Designing a minibinder for a UspA domain-containing protein

The target, a UspA domain-containing protein from the TACK group of archaea, offers a site where oily and charged groups lie side by side. A helix displays aromatic and aliphatic side chains between a glutamate and a lysine, and the preceding loop mixes leucines with polar residues. A binder has to cover the nonpolar surface while leaving nearby charges access to water or a partner.

Target sequence: MKKSLYMNILVPLDGSKYSEKALIHACEMAKNYQSRLILVYVVEKSIPINLLDRKEYLEILRKFGNKVLTKGKETATKRGVDSKIVMKEGNVSSEIIKLAKKEQCNMIIVGSKGLGSAARLFLGSVSNKLANNSTCSILIVK

Starting binder, 64 residues: SELEELVRILRKMSPELRKIVLKLIRRNIKDLEKLYEAFEEEGSEDEEFKNDIQEEIKEKKEEQ

All structures here are computed, and the effect of each swap is inferred from the modelled interface rather than measured.

At the start, the binder's first helix meets the target loop, with E2 hydrogen-bonded to target N50 and L6 against target P48 and L51. From the second helix, L17, I20, V21 and L24 cover target L52, Y57, I60, L61 and F64. Binder K12 and E16 form salt bridges with target E44 and K67, respectively. Each candidate is made from, and compared with, the best design so far, called the reference.

Candidate 1. The binder is altered by N28→Q, and its predicted grip on the target is greatly tightened. In helix 2, N28 has no steady partner. Glutamine, one methylene longer, lies against target L52 and hydrogen-bonds to target E56 and the backbone of D53, so the extra reach probably matters. The binder also shifts: its S14 gains a hydrogen bond to the backbone of target D14, while I20 and L24 meet target F64 and Y57, respectively. This becomes the reference.

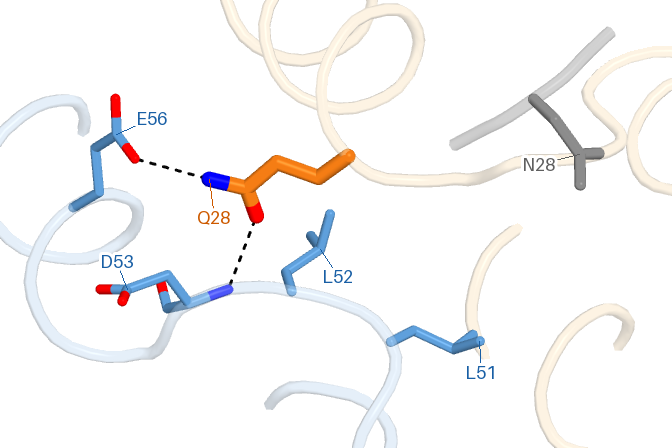
N28→Q near target L52, D53 and E56, with the old binder laid onto the new pose (old side chain gray, new one orange, target residues blue). The close-ups each come from a single predicted structure, whose polar contacts are dashed; the text follows the consensus of the predictions, so the two can differ.

Candidate 2. Predicted affinity after I25→A stands far below that of the reference. I25, in helix 2, rests on target L52, and with alanine there the binder cannot be placed reliably. Losing nonpolar cover for that leucine is a plausible cause in this sequence. The swap is dropped.

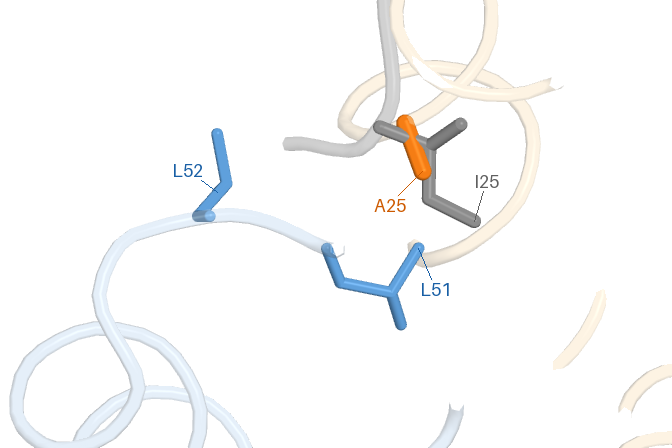
I25→A beside target L51 and L52.

Candidate 3. Note that S14→V is expected to weaken the complex severely. S14, in the loop between the first two helices, touches target S16 and hydrogen-bonds to the backbone of target D14. Valine lacks the hydroxyl, which this reference may depend on, although the candidate yields no dependable structure to check. The reference is unchanged.

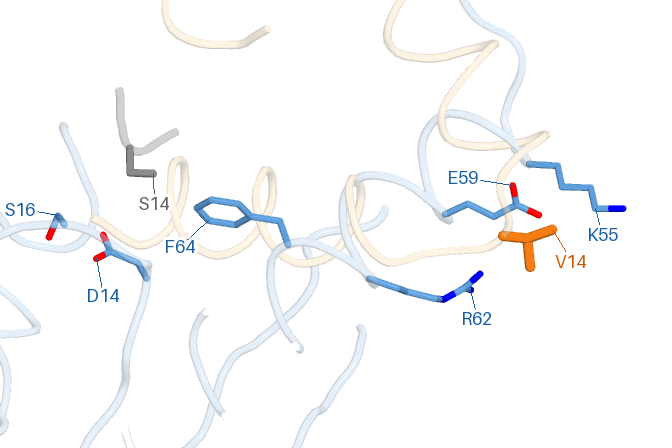
S14→V laid onto the earlier design's pose, with target D14, S16 and F64.

Candidate 4. I20→L/L24→I/Q28→F is predicted to be very unfavorable for binding. In the reference, these helix 2 residues contact target F64 (from I20), E56, Y57 and I60 (from L24), and L52, D53 and E56 (from Q28). Phenylalanine cannot make glutamine's hydrogen bonds, and the other swaps alter side-chain branching. No convincing arrangement emerges, and the set is discarded with no single swap shown to be responsible.

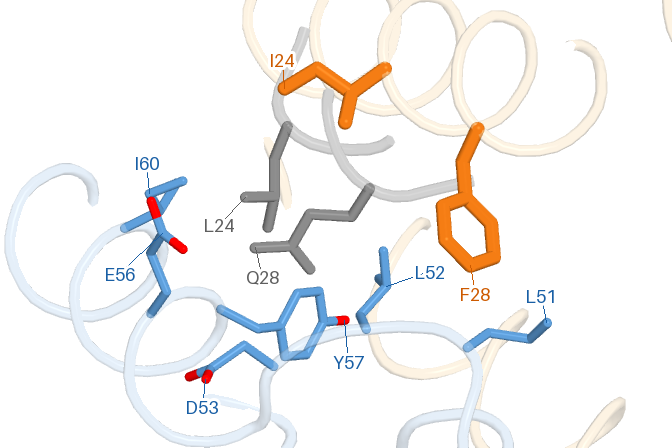
L24→I/Q28→F laid onto the earlier design's pose, with target L52, D53, E56, Y57 and I60.

Candidate 5. The computed consequence of I20→K is roughly preserved binding. Lysine keeps this helix 2 position in contact with target F64, presumably through its hydrocarbon stem. It also brings a positive charge close to target K67, at no evident net cost. The reference keeps I20.

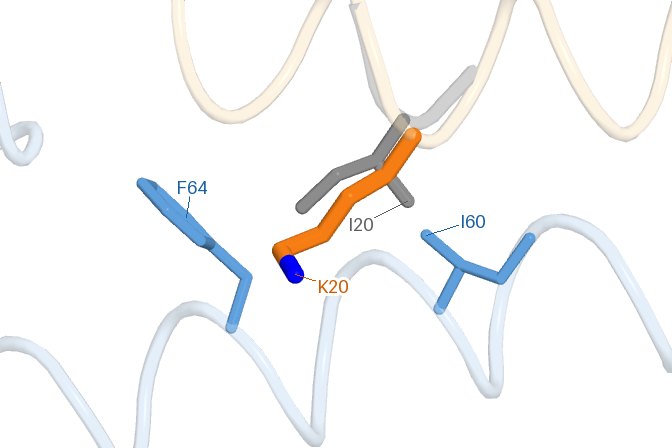
I20→K beside target I60 and F64.

Candidate 6. The binder is altered by L3→T, and its modelled grip is loosened. Both side chains only graze target L51, so the contacts do not explain the loss. Threonine's lower helix propensity may unsettle helix 1. The swap is not kept.

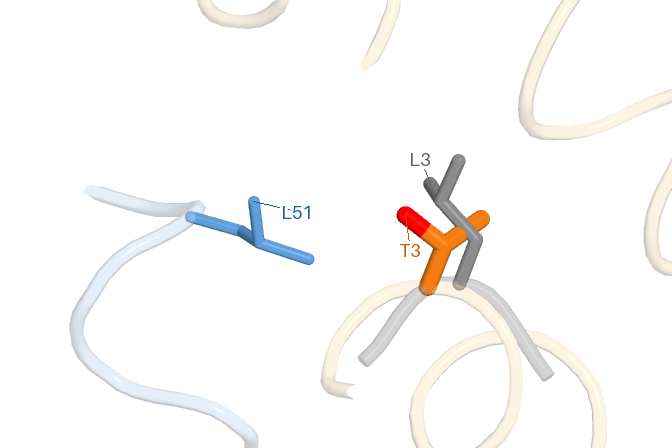
L3→T beside target L51.

Candidate 7. Computed affinity after L6→W/M13→L/S14→L falls far below that of the reference. Beforehand, L6 in helix 1 sits on target P48 and L51, while loop residues M13 and S14 meet target Y57 and the D14–S16 stretch, respectively. Afterwards, the binder's placement is uncertain. Tryptophan's bulk or the loss of serine's hydrogen bond could contribute, but the effects cannot be separated. All three swaps are dropped.

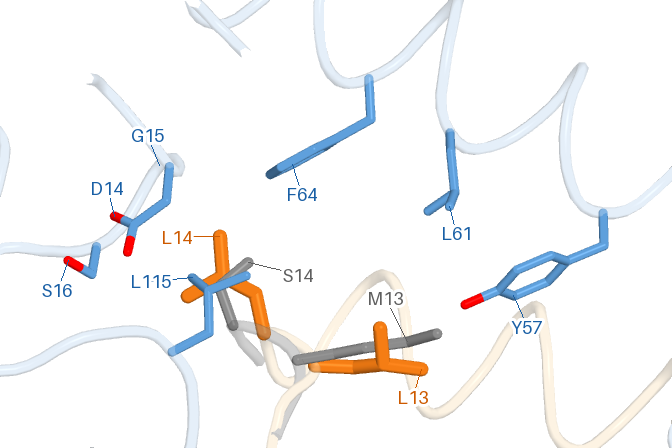
M13→L/S14→L near target D14, S16, Y57 and F64.

Candidate 8. R27→W is expected to weaken the complex greatly. R27, in helix 2, forms a salt bridge with target E56, whereas tryptophan finds no lasting contact. Binder L24 also leaves target E56 and Y57, and Q28 loses its hydrogen bond to the backbone of target D53. New contacts from K12 to target E44 and from I25 to target L51 do not compensate. The R27 salt bridge appears to hold this end of the helix in place, and arginine stays.

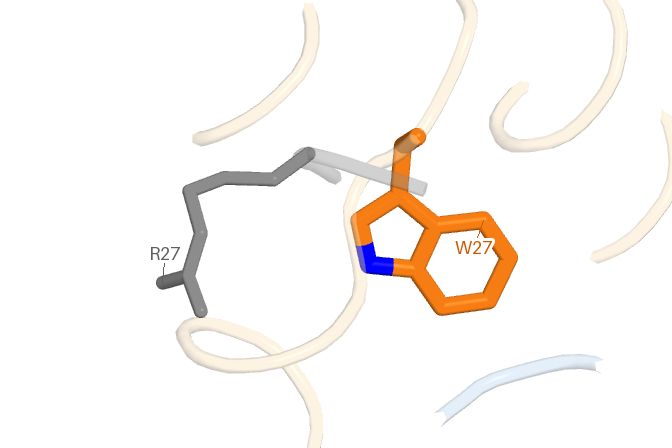
R27→W with the old binder laid onto the new pose and no target residue close enough to be drawn.

Candidate 9. L3→A/V21→I/I25→A is predicted to be favorable for binding. In helix 2, V21 touches target Y57, and the larger isoleucine reaches target I60 too, as binder I20 now does. A25 only brushes target L52, and position 3 in helix 1 remains at the fringe of target L51. Since I25→A alone fares very badly, its companions evidently offset it, perhaps through fuller packing at 21 or a steadier helix with A3. All three enter the reference.

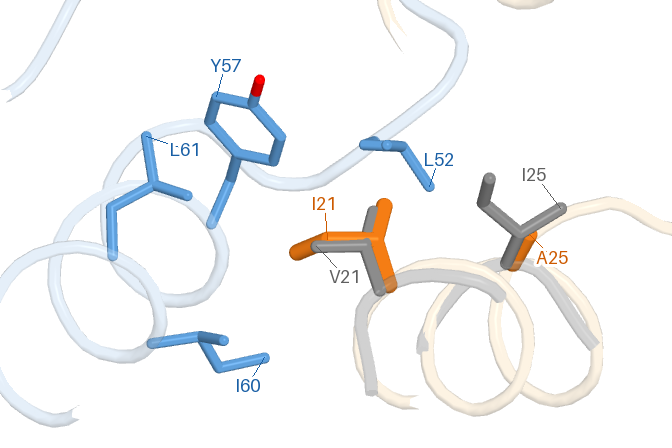
V21→I/I25→A with target L52, Y57, I60 and L61.

Candidate 10. The predicted consequence of E45→D is essentially preserved binding. E45, in a binder loop, has no regular partner, while the shorter aspartate hydrogen-bonds to target S117. Such a bond may do little more than replace one to water. The reference retains E45.

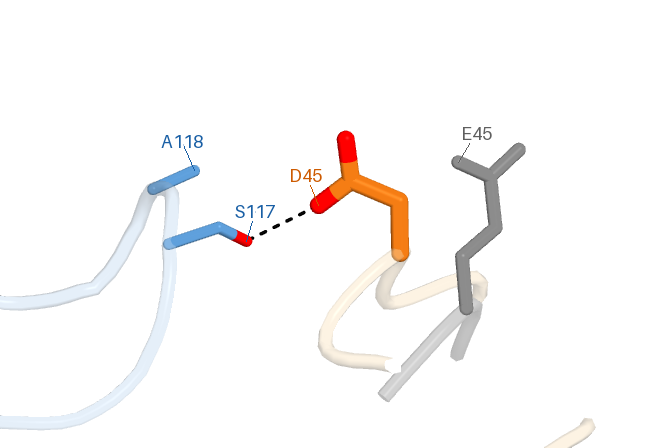
E45→D beside target S117 and A118.

Candidate 11. With E16→Q/A25→L, the binder's predicted grip is loosened sharply. E16, early in helix 2, lies on target F64 and pairs with target K67, a salt bridge that neutral glutamine cannot form. Farther along, leucine adds bulk where alanine skims target L52. Either change could be at fault, as no trustworthy complex is obtained. Neither is kept.

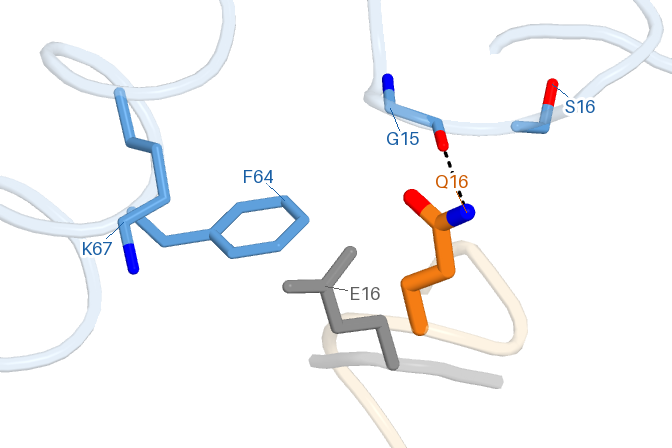
E16→Q near target S16, F64 and K67.

Candidate 12. Predicted affinity after S14→V/E42→L stands above that of the reference. Loop residue S14 touches only target S16, whereas valine nestles against target D14, S16 and F64. Position 42, in helix 3, makes no steady target contact before or after, though an indirect contribution is possible. Why the contrast with candidate 3? In the present reference, serine already lacks its hydrogen bond to target D14, so valine may add packing with less to sacrifice. Both swaps are carried forward.

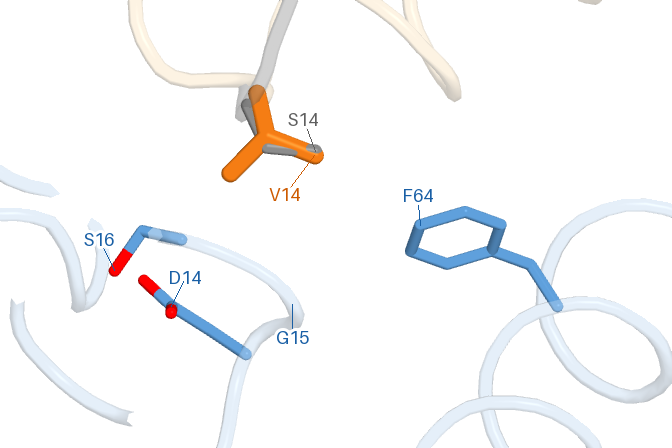
S14→V among target D14, G15, S16 and F64.

Candidate 13. Note that E16→L is expected to weaken the complex. Leucine maintains the helix 2 contact with target F64 but gives up the salt bridge to target K67. This suggests that the charge supplies something nonpolar contact alone does not. E16 stays.

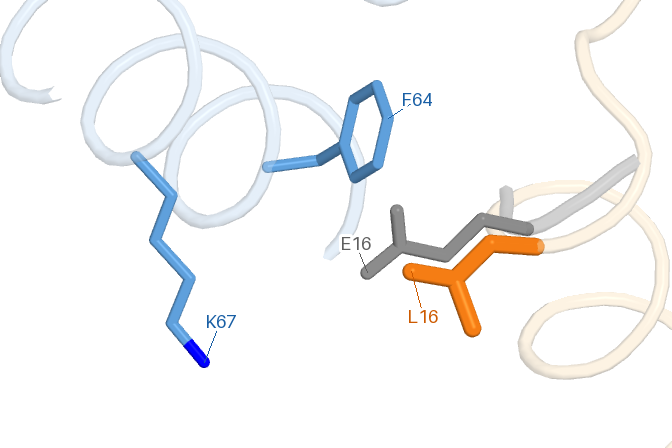
E16→L beside target F64 and K67.

Candidate 14. I9→F is modelled as unfavorable for binding. I9, in helix 1, makes only glancing contact with target S46, I47 and Y57, while phenylalanine presses on target I47, P48 and Y57. However, binder K12 parts from target G116, and V14 from target F64. The ring may gain its local contacts by displacing its neighbors. The swap is dropped.

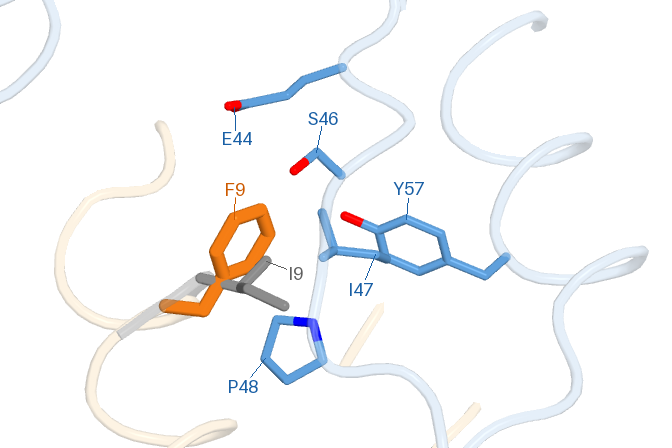
I9→F near target S46, I47, P48 and Y57.

Candidate 15. The expected consequence of E2→D/E16→R/I21→H is greatly weakened binding. Aspartate shortens the helix 1 side chain that hydrogen-bonds to target N50. In helix 2, arginine reverses the charge facing target K67, and histidine puts a polar ring where isoleucine covers target Y57 and I60. Each is a plausible liability, but no binding mode is resolved to tell them apart. The reference stands.

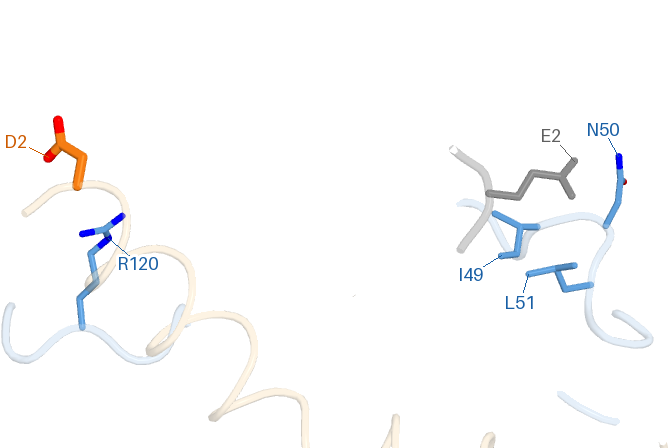
E2→D laid onto the earlier design's pose, with target I49, N50, L51 and R120.

Candidate 16. The binder is altered by L17→V/I20→Y/L24→N, and its computed grip is drastically loosened. Along helix 2 of the reference, L17 covers target L61 and F64, I20 meets target I60, and L24 spans target L52, E56, Y57 and I60. The candidate finds no well-defined position, possibly because shrinking one residue, enlarging another and making the third polar spoils this nonpolar face. The swaps are discarded.

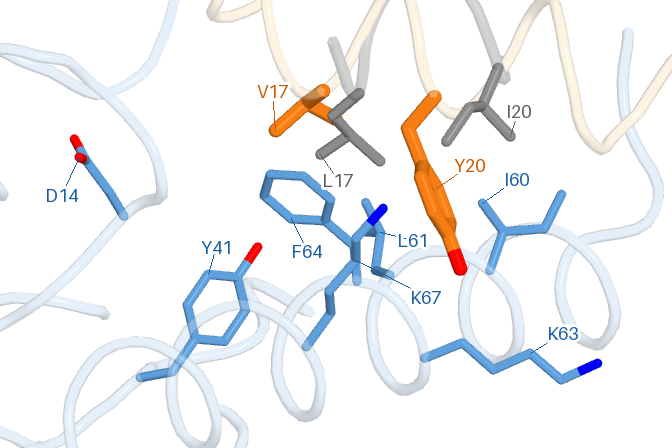
L17→V/I20→Y near target I60, L61, F64 and K67.

The best design overall is candidate 12, which carries L3→A/S14→V/V21→I/I25→A/N28→Q/E42→L and is predicted to bind far better than the start, with a confidently modelled interface.

Final sequence: SEAEELVRILRKMVPELRKIILKLARRQIKDLEKLYEAFEELGSEDEEFKNDIQEEIKEKKEEQ

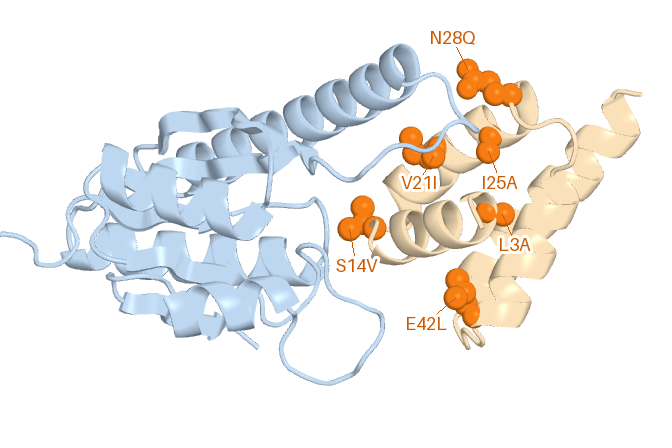
The whole final complex, with the target pale blue, the binder pale orange and side chains that differ from the start as orange spheres.

For this target, the predictions favor an aliphatic stripe on binder helix 2, where L17, I20, I21 and L24 cover target L52, Y57, I60, L61 and F64. Position 20 also tolerates lysine. Polar partners flank the stripe: an acid at 16 for target K67, arginine at 27 for target E56, and glutamine at 28 for target E56 and the D53 backbone. Binder L6 and I29 cover target L51 and L52, M13 meets target Y57, and E2 and K12 engage target N50 and E44, respectively.

The predictions disfavor removing the charge at binder position 16 or 27, threonine at 3, phenylalanine at 9, and the combined swaps that disturb the stripe's shape or polarity. V14 and A25 are favored only in the company of other changes, so both should be judged within the sequence that will carry them.